# Designing a minibinder against Nematocida triosephosphate isomerase

The target was triosephosphate isomerase from Nematocida.

Target sequence: MRVCIGNWKMNGDKETVHRMSQVLNNIQGSISTVKVVVCVPYTLLYEARREFNSVFEIGAQCICPYAEKGSYTGGIGPYQIKDAGVNTILIGHSEREKYFHETEEEIRDQLKIAIKNRLNIILCVGEYEKDGSTEETSQIIRNRLDIIKTLEINSSVIIAYEPVWAIGTGDVPSAERIQSTVNIIHNEVGGKIEGILYGGSVTKDSVQNLLCIKNLSGFLIGNASLTEEFASICEILSKNEQNGQIKEE

Starting binder sequence: GDDDDRDEDDRAAFQYLVLHALLYDKYKDSDDDMAKRRYRNTSRNVLWNLGVDPDNDEEVDEILEKLVEYIEDNREKYRRYIEEARRN

Co-folded model of the target and the binder:
Amino acid sequence: MRVCIGNWKMNGDKETVHRMSQVLNNIQGSISTVKVVVCVPYTLLYEARREFNSVFEIGAQCICPYAEKGSYTGGIGPYQIKDAGVNTILIGHSEREKYFHETEEEIRDQLKIAIKNRLNIILCVGEYEKDGSTEETSQIIRNRLDIIKTLEINSSVIIAYEPVWAIGTGDVPSAERIQSTVNIIHNEVGGKIEGILYGGSVTKDSVQNLLCIKNLSGFLIGNASLTEEFASICEILSKNEQNGQIKEE
Amino acid sequence: GDDDDRDEDDRAAFQYLVLHALLYDKYKDSDDDMAKRRYRNTSRNVLWNLGVDPDNDEEVDEILEKLVEYIEDNREKYRRYIEEARRN
């Protein structure tokens, strides 16, 4: 089973929810072997849960790191996310580090809260430097994954590899570099997680070329997740079985 | 109407659950830990949308076992899902 996760970031409204739910709901039968998650802004959680077919998971884009509830004006806790019918949370996206100054400690605290509350977790990891060594990349990945290795986890965990230098640039690491990083993640936490995704810039054409990567379960999709291209990527994943292997002929 | 849309959603959710319960059963003894976890957790999330407590692992596992037994006892009715699961 492949995984396709859309991250709307700070985009969309009720009309976007309606349009994208119609796009995905109309093809749900043809992509039934693909796990689909749509991560939306907090203000759209209720609408997305209502309009997307229940076979599609809805996710939030972050969670308050300091407490599960209380005097944290502007924070959203796990009970509020679950009250919206949402059981999935995106944690550690690099844009939160870049623009909101989210720290490693806050990422770890979000993970602890999510695990305690049995939320499904999408954890982003990735290096900032394009020209860094394999050893440097490995250390960055291991540091982020340390809490996954050390805690008893009863939650669903998916790891999304997002090379920060590639996000939103159209610059894409080689398949060999993606394979190398997927190997690192799989060796560290493969026995505790349900998937490893690539979250750099992808198109329906480039997705096809990346499906040969062993232990890559699918993709975390940014801007394309707001368009019919998202559905096209899901259909490509549905036709390309991870266990069936890509034939070289 | 709205009631027709809910009935169609519940049918789709049940069909989705049938497929993923079979996939979980296929992979539960495999060395592919990621796939095994993914199929179980996907089934759990669908059961939650159908009113089962997702945090009661014993109940989730019991429902999945009984569902697979029921599918196997009714193979002709579920043949397309059995064939789909075999291909994946």
């Amino acid at each position: 089973m492949r995984v396709c996760i859309g991250n709307w970031k700070m985009n969309g409204d009720k009309e976007t929810v309606h349009r994208m739910s119609q796009v995905l709901n109309n093809i749900q039968g043809s992509i039934s072997t693909v796990k689909v998650v749509v991560c939306v802004p907090y203000t759209l959680l209720y609408e997305a849960r209502r309009e997307f077919n229940s076979v599609f998971e809805i996710g939030a884009q972050c969670i308050c790191p300091y407490a599960e509830k209380g005097s944290y004006t502007g924070g959203i806790g796990p009970y509020q996310i679950k009250d919206a019918g949402v059981n999935t949370i995106l944690i550690g996206h690099s844009e939160r580090e870049k623009y909101f100054h989210e720290t490693e400690e806050e990422i770890r605290d979000q993970l602890k809260i999510a695990i305690k509350n049995r939320l499904n977790i999408i954890l982003c990891v990735g290096e900032y430097e394009k020209d860094g060594s394999t050893e440097e990349t490995s250390q960055i990945i291991r540091n982020r994954l340390d809490i996954i290795k050390t805690l008893e986890i009863n939650s669903s965990v998916i790891i999304a590899y997002e090379p920060v230098w590639a996000i939103g640039t159209g610059d894409v690491p080689s398949a060999e570099r993606i394979q190398s990083t997927v190997n690192i993640i799989h060796n560290e936490v493969g026995g505790k997680i349900e998937g490893i995704l690539y979250g750099g810039s992808v198109t329906k054409d480039s997705v096809q070329n990346l499906l040969c990567i062993k232990n890559l379960s699918g993709f975390l999709i940014g801007n394309a997740s707001l368009t019919e291209e998202f559905a096209s990527i899901c259909e490509i994943l549905s036709k390309n079985e991870q266990n069936g292997q890509i034939k070289e002929e | 109407g709205d009631d027709d849309d809910r009935d169609e959603d519940d049918r789709a959710a049940f069909q989705y659950l049938v497929l993923h319960a079979l996939l979980y059963d296929k992979y539960k003894d495999s060395d592919d830990d990621m796939a095994k976890r993914r199929y179980r957790n996907t089934s759990r999330n669908v059961l939650w949308n159908l009113g089962v407590d997702p945090d009661n692992d014993e109940e989730v596992d019991e429902i999945l076992e009984k569902l697979v037994e029921y599918i196997e006892d009714n193979r002709e009715k579920y043949r397309r899902y059995i064939e789909e699961a075999r291909r994946n």

All structures and effects on binding described here are computed predictions, plausible but never measured.

## Step 1. Asn45Tyr and Asn88Asp

The binder replacements Asn45Tyr and Asn88Asp were predicted to weaken binding. In helix 2, Asn45 had hydrogen-bonded to target Glu57 and Asn120, whereas the larger tyrosine bonded to target Arg49 and the Phe56 backbone. At the binder's C-terminus, Asp88 only grazed target Glu241, where asparagine had rested, perhaps because the acids repelled each other. The starting design remained the baseline, the best design so far and the one on which the next step was built.

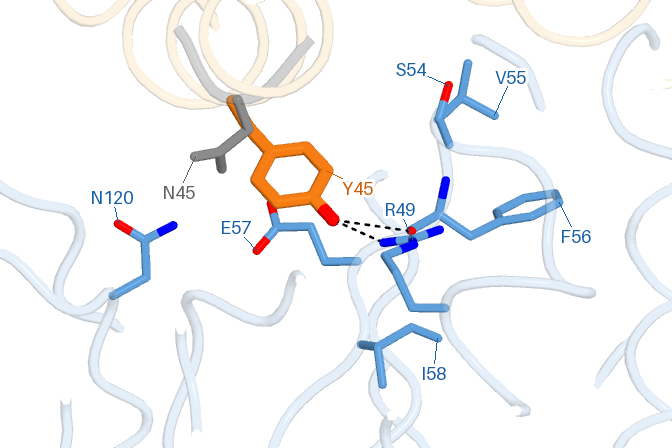
Asn45Tyr near target Arg49, Phe56, Glu57 and Asn120, with the old side chain in gray, the new one in orange and target residues in blue. Here and below, any dashes link polar atoms that lie close in one sampled model; some don't hold up in repeat predictions, and the text doesn't count them.

## Step 2. Asp9Trp and Lys26Leu

With Asp9Trp and Lys26Leu in helix 1, the design was predicted to bind worse. Binder Asp9 had hydrogen-bonded to target Asn53 and Ser54. Tryptophan lay against target Glu51, Phe52 and Asn53 without those bonds, suggesting that added surface was a poor exchange for polar pairing. Binder position 26 had no lasting target contact with either side chain.

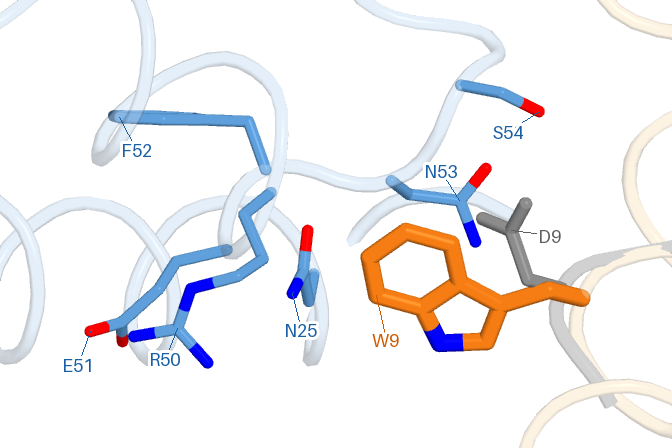
Asp9Trp beside target Glu51, Phe52, Asn53 and Ser54.

## Step 3. Tyr16Met and Arg44Asp

Tyr16Met with Arg44Asp was predicted to weaken binding greatly. Binder Tyr16, in helix 1, had rested on target Ser32 and Val55. Binder Arg44, in helix 2, had hydrogen-bonded to target Asn120 while sitting near the like charge of target Arg118. An acid there might seem a better match, but the variant could not be placed reliably on the target, and neither replacement could be blamed alone.

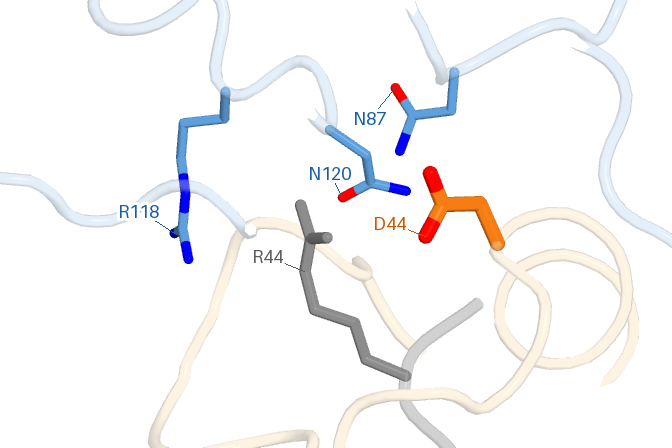
Arg44Asp near target Asn87, Arg118 and Asn120, with the variant overlaid on the baseline pose.

## Step 4. Met34Asp and Glu84Arg

The variant carrying Met34Asp and Glu84Arg was predicted to bind far worse. Binder Met34, in helix 2, had nestled among target His186, Ile193, Glu194, Gly195, Ile196 and Asn215, while Glu84 in helix 4 had leaned on target Thr33. No dependable binding arrangement emerged. A short acid probably suited the methionine's site badly, given the nonpolar isoleucines and acidic Glu194, although the charge reversal at 84 may also have mattered.

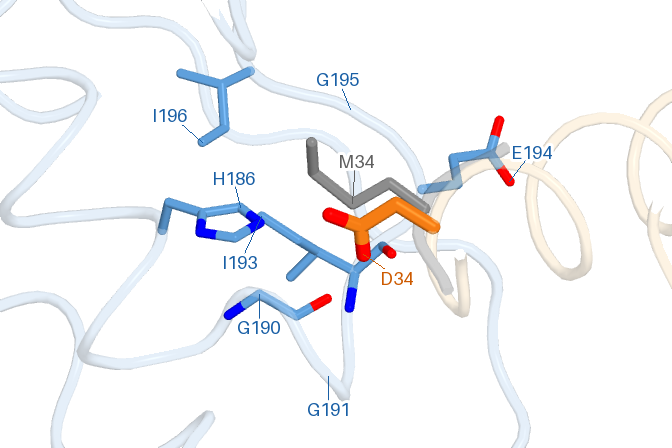
Met34Asp among target His186, Ile193, Glu194 and Ile196, with the variant overlaid on the baseline pose.

## Step 5. Asp9Phe and Leu19His

Together, Asp9Phe and Leu19His were predicted to weaken binding sharply. Phenylalanine, whose side chain cannot make aspartate's hydrogen bonds, only skimmed target Asn25 and Asn53. Farther along helix 1, Leu19 had touched target Ser32, while histidine met Thr33 instead. Binder Glu84 lost its own contact with that threonine, so the cost may have been spread over several sites.

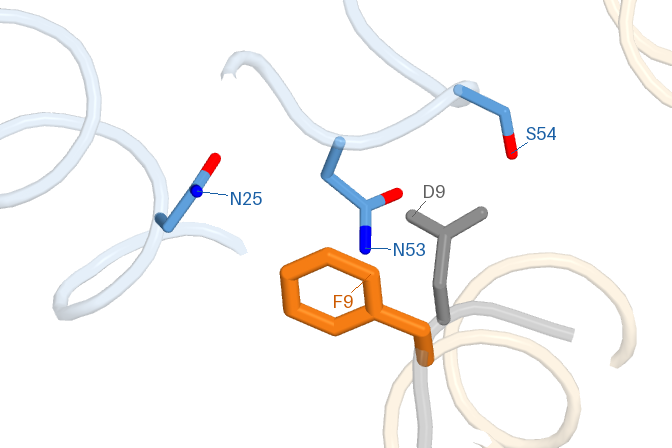
Asp9Phe with target Asn25, Asn53 and Ser54.

## Step 6. Ala13Lys and Met34Thr

After Ala13Lys and Met34Thr, the design was predicted to bind much worse, and its position on the target became uncertain. Binder Ala13, in helix 1, had been just within reach of target Ser54 and Val55, where a long lysine might have lacked room. Threonine, short and branched, probably could not match methionine's reach into the site around target Ile193.

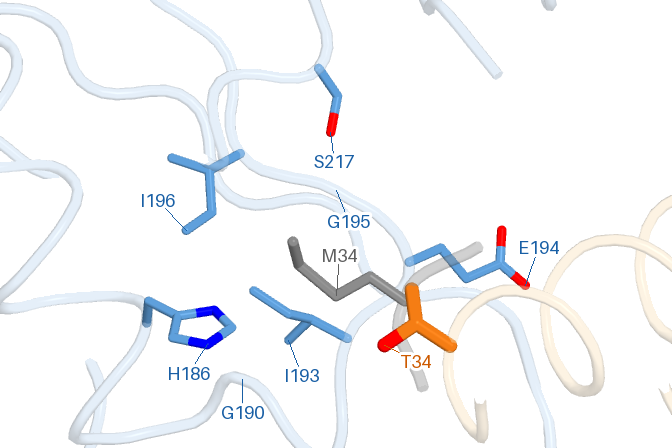
Met34Thr near target His186, Ile193, Glu194 and Ile196.

## Step 7. Met34Ser and Asp55Glu

Combining Met34Ser with Asp55Glu was predicted to weaken binding severely. Serine kept only a faint contact with target Ile193. In a binder loop, Asp55 had held target Arg118 through a salt bridge and a backbone hydrogen bond, but glutamate, despite its matching charge, hardly reached it. The binder shifted, and a new salt bridge from its Asp53 to target Arg118 evidently did not make up for the losses.

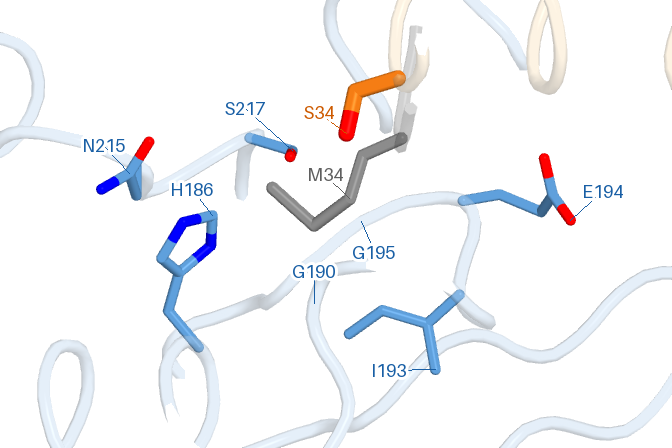
Met34Ser near target His186, Ile193, Glu194 and Asn215.

## Step 8. Tyr16Phe and Asn45Arg

Tyr16Phe and Asn45Arg gave a design predicted to bind far worse. Phenylalanine kept tyrosine's contacts with target Ser32 and Val55. Arginine traded asparagine's hydrogen bonds for a salt bridge to target Glu57 and bonds to the backbone of target Ser54 and Val55. Binder Asp9, Trp48 and Asp55 lost some packing, but the contacts did not readily explain so large a decline.

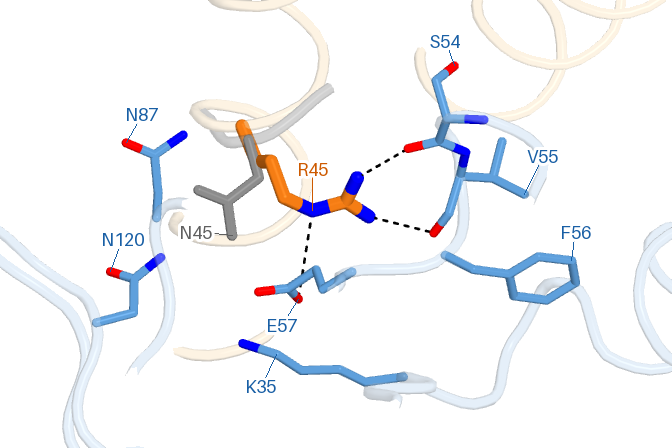
Asn45Arg with target Ser54, Val55, Glu57 and Asn120.

## Step 9. Asp9Gln and Asn41Thr

The pair Asp9Gln and Asn41Thr was predicted to weaken binding greatly. Glutamine, longer than aspartate and uncharged, lost the hydrogen bonds to target Asn53 and Ser54, so polarity alone seemed insufficient there. In helix 2, Thr41 hydrogen-bonded to target Glu194 as asparagine had, but rested against that residue rather than target Ser156. The starting design was still the baseline.

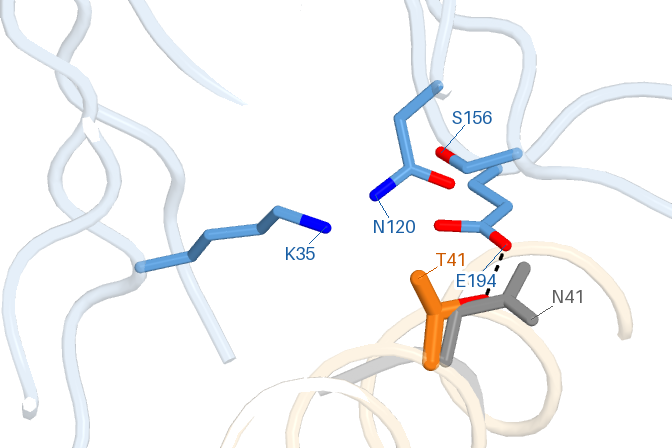
Asn41Thr among target Lys35, Asn120, Ser156 and Glu194.

## Step 10. Pro54Ala and Leu67Phe

The replacements Pro54Ala and Leu67Phe were predicted to strengthen binding. Binder position 54, in a loop, only brushed target Arg118 before and after, and position 67 in helix 3 had no persistent target contact. Elsewhere, binder Asn88 gained a hydrogen bond to target Arg2, and binder Asp9 lost its bond to target Asn53. Binder Arg38 met target Lys35 but gave up bonds to target Met1 and Ser217.

These exchanges offered no clear explanation. The benefit may have been indirect, through a freer loop backbone or altered packing within the binder. Both replacements entered the baseline.

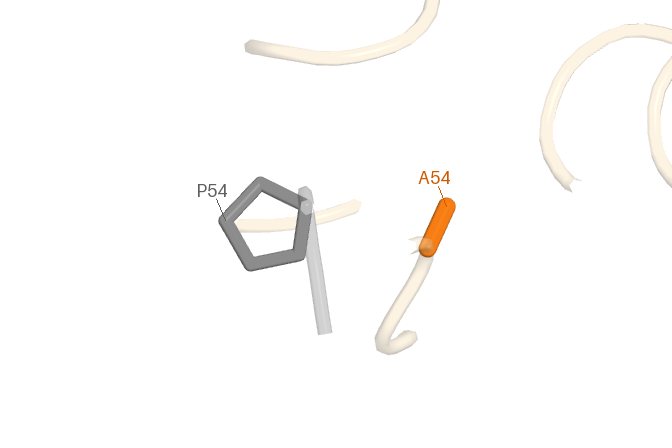
Pro54Ala, with the previous binder overlaid on the new pose and no target residue near enough to draw.

## Step 11. Asn45Gln and Val46Ala

With Asn45Gln and Val46Ala in helix 2, the design was predicted to bind better. Glutamine gave up asparagine's hydrogen bonds to target Glu57 and Asn120 and touched that patch only lightly, while position 46 had no regular target partner in either form. Binder Thr42 gained contact with target Lys35, and binder Asn41 left target Ser156. The helix may have settled more favorably, though the contacts alone did not account for the gain. Both replacements were carried into the baseline.

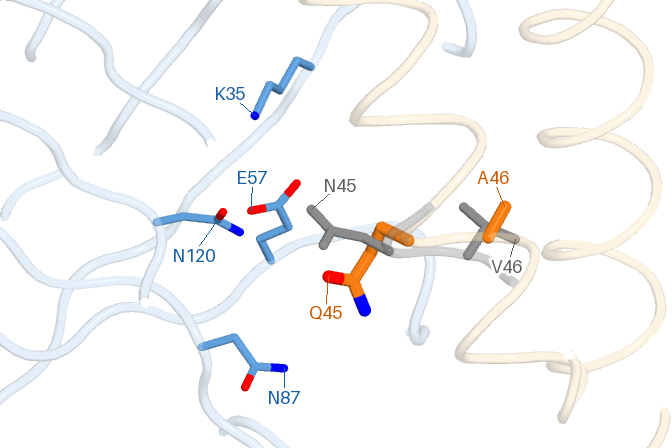
Asn45Gln and Val46Ala with target Lys35, Glu57, Asn87 and Asn120.

## Step 12. Leu19Ala and Met34Asn

Leu19Ala together with Met34Asn was predicted to weaken binding. Alanine still touched target Ser32 and Thr33, as leucine did in the baseline, and binder His20 and Leu23 also closed on that threonine. Asn34 retained target Ile193 and Glu194 but lost His186, Gly195, Ile196 and Asn215. Poorer filling of this site was the likelier cause.

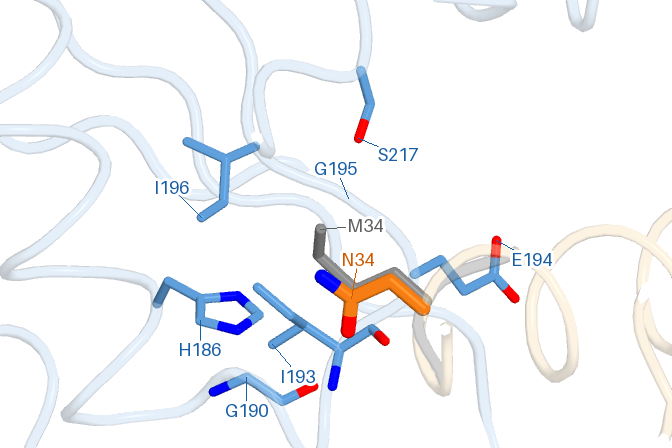
Met34Asn among target His186, Ile193, Glu194, Gly195 and Ile196.

## Step 13. Ala12Val and Asn88Trp

A binder bearing Ala12Val and Asn88Trp was predicted to bind worse. In helix 1, valine pressed against target Gln28, Asn53 and Val55, which alanine had scarcely reached. Tryptophan kept contact with target Thr33 and spread over Ser238 through Glu241, but lost asparagine's hydrogen bond to target Arg2. Binder Asp9 also lost its packing against target Ser54 and its bond to that residue's backbone. The added bulk apparently did not repay these losses.

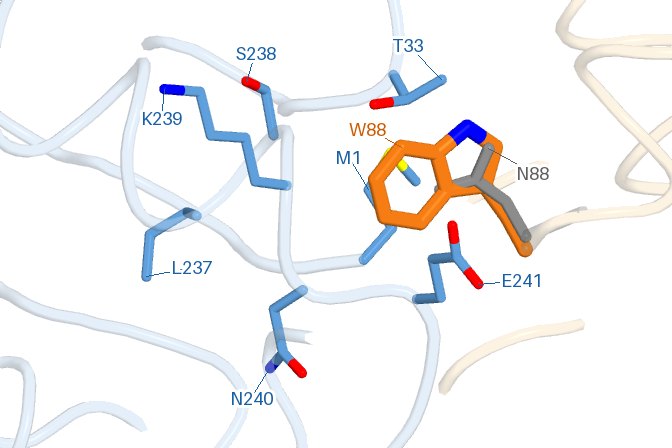
Asn88Trp beside target Thr33, Ser238, Lys239, Asn240 and Glu241.

## Step 14. Asp9Ser and Asn56Ala

Introducing Asp9Ser and Asn56Ala was predicted to weaken binding sharply. Aspartate had hydrogen-bonded to the side chain and backbone of target Ser54, whereas serine made no sustained contact. Binder loop position 56 had none before or after. The binder moved, and its His20 lost the bond to the backbone of target Ser32, consistent with Asp9 helping to hold helix 1 in place.

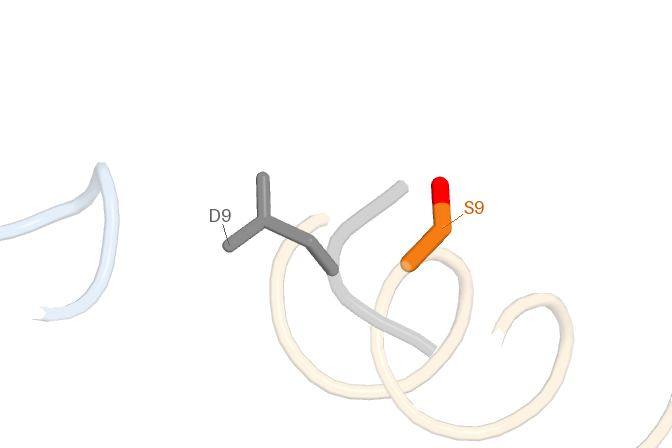
Asp9Ser, with the baseline binder overlaid on the new pose and no target residue near enough to draw.

## Step 15. Arg38Glu and Asp55Trp

With Arg38Glu and Asp55Trp, the design was predicted to bind far worse, and no trustworthy arrangement of the complex was found. Binder Arg38, in helix 2, had lain against target Val3 and Glu194 and hydrogen-bonded to the latter's backbone. Glutamate could not donate that bond and would probably be repelled by the target acid. Tryptophan may also have disturbed the loop where binder Asp55 bonded through its backbone to target Arg118.

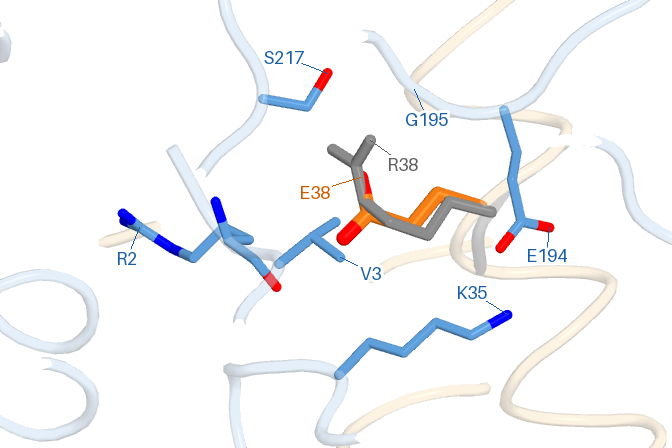
Arg38Glu near target Val3, Lys35 and Glu194, with the variant overlaid on the baseline pose.

## Step 16. Tyr16Phe and Met34Asn

Pairing Tyr16Phe with Met34Asn was predicted to weaken binding severely. The placement was too uncertain to show what became of the contacts around target Ser32, Val55 and Ile193. Met34Asn had cost less alongside Leu19Ala in step 12, which suggested that losing the tyrosine hydroxyl was harder to tolerate than trimming the leucine. The baseline showed no hydrogen bond from that hydroxyl to the target, so the reason remained unclear.

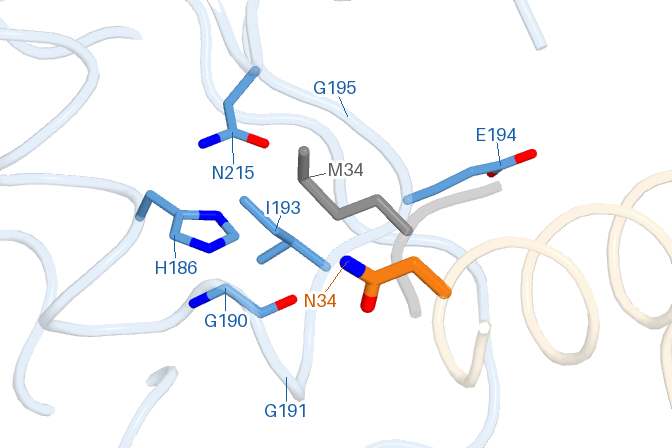
Met34Asn near target His186, Ile193, Glu194 and Asn215.

## Step 17. Leu19Ala and Met34Asp

The Leu19Ala and Met34Asp variant was predicted to bind much worse. In the baseline, these positions had engaged target Ser32 and Thr33 and the site around target Ile193, respectively, but the variant had no reliable placement. It differed from the step 12 design only by aspartate instead of asparagine at 34. Since the two are similar in size, the extra penalty probably came from negative charge near target Glu194.

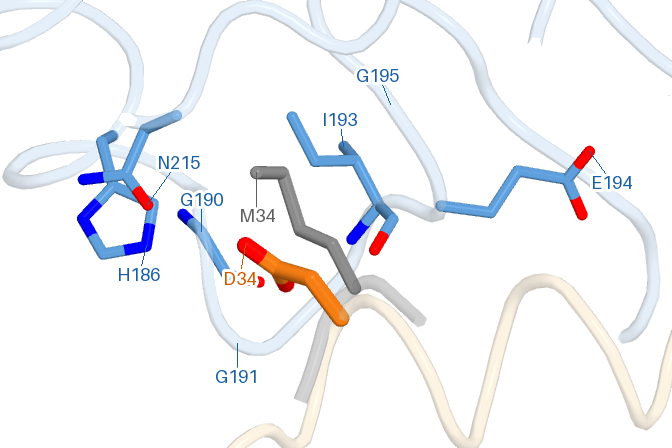
Met34Asp near target His186, Ile193, Glu194 and Asn215, with the variant overlaid on the baseline pose.

## Step 18. Ala12Arg and His20Tyr

Ala12Arg and His20Tyr, both in helix 1, were predicted to weaken binding greatly. Arginine hydrogen-bonded to target Asn53, which alanine had only grazed. Tyrosine lost histidine's bond to the backbone of target Ser32 and lay against target Met1. The binder shifted, its Leu19 and Glu84 leaving target Thr33, perhaps because the larger side chains did not fit the earlier arrangement.

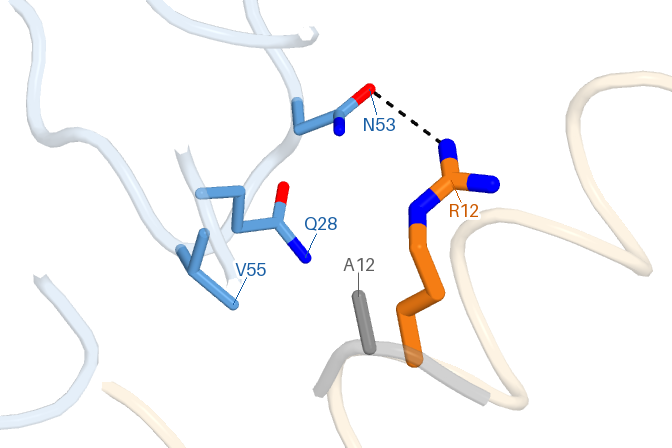
Ala12Arg with target Gln28, Asn53 and Val55.

## The final design

The best design was the baseline from step 11, carrying Asn45Gln, Val46Ala, Pro54Ala and Leu67Phe. It was predicted to bind far better than the starting design, and its interface was modelled with confidence.

Final binder sequence: GDDDDRDEDDRAAFQYLVLHALLYDKYKDSDDDMAKRRYRNTSRQALWNLGVDADNDEEVDEILEKFVEYIEDNREKYRRYIEEARRN

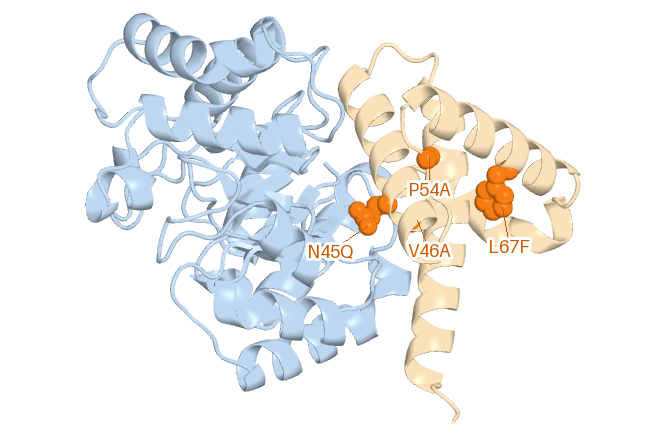
The final complex, with the target in pale blue, the binder in pale orange and side chains that differ from the start as orange spheres.

## What this target wants from a binder

Because replacements came in pairs, most preferences at single positions were inferences. On binder helix 2, the predictions favored a long, flexible, nonpolar side chain, Met34, against target His186, Ile193 through Ile196, and Asn215. Beside it, the binder's hydrogen-bond donors Arg37, Arg38 and Asn41 engaged the target loop from Gly191 to Glu194.

On helix 1, the predictions favored the short acid Asp9 at target Ser54, the aromatic Tyr16 over target Ser32 and Val55, and His20 bonded to the backbone of that same Ser32. Binder Leu19, Glu84 and Asn88 gathered around target Thr33, with Asn88 also bonding to target Arg2, while the backbone of binder Asp55 held target Arg118.

The predictions disfavored designs with short polar residues at binder position 34, especially aspartate, with acids at 38 or 44, with any tested substitute at 9 or 16, or with added bulk at 12 and 20. They favored keeping the main contacts intact while adjusting residues that made little target contact in the final complex: glutamine at 45 together with alanine at 46, and alanine at 54 together with phenylalanine at 67.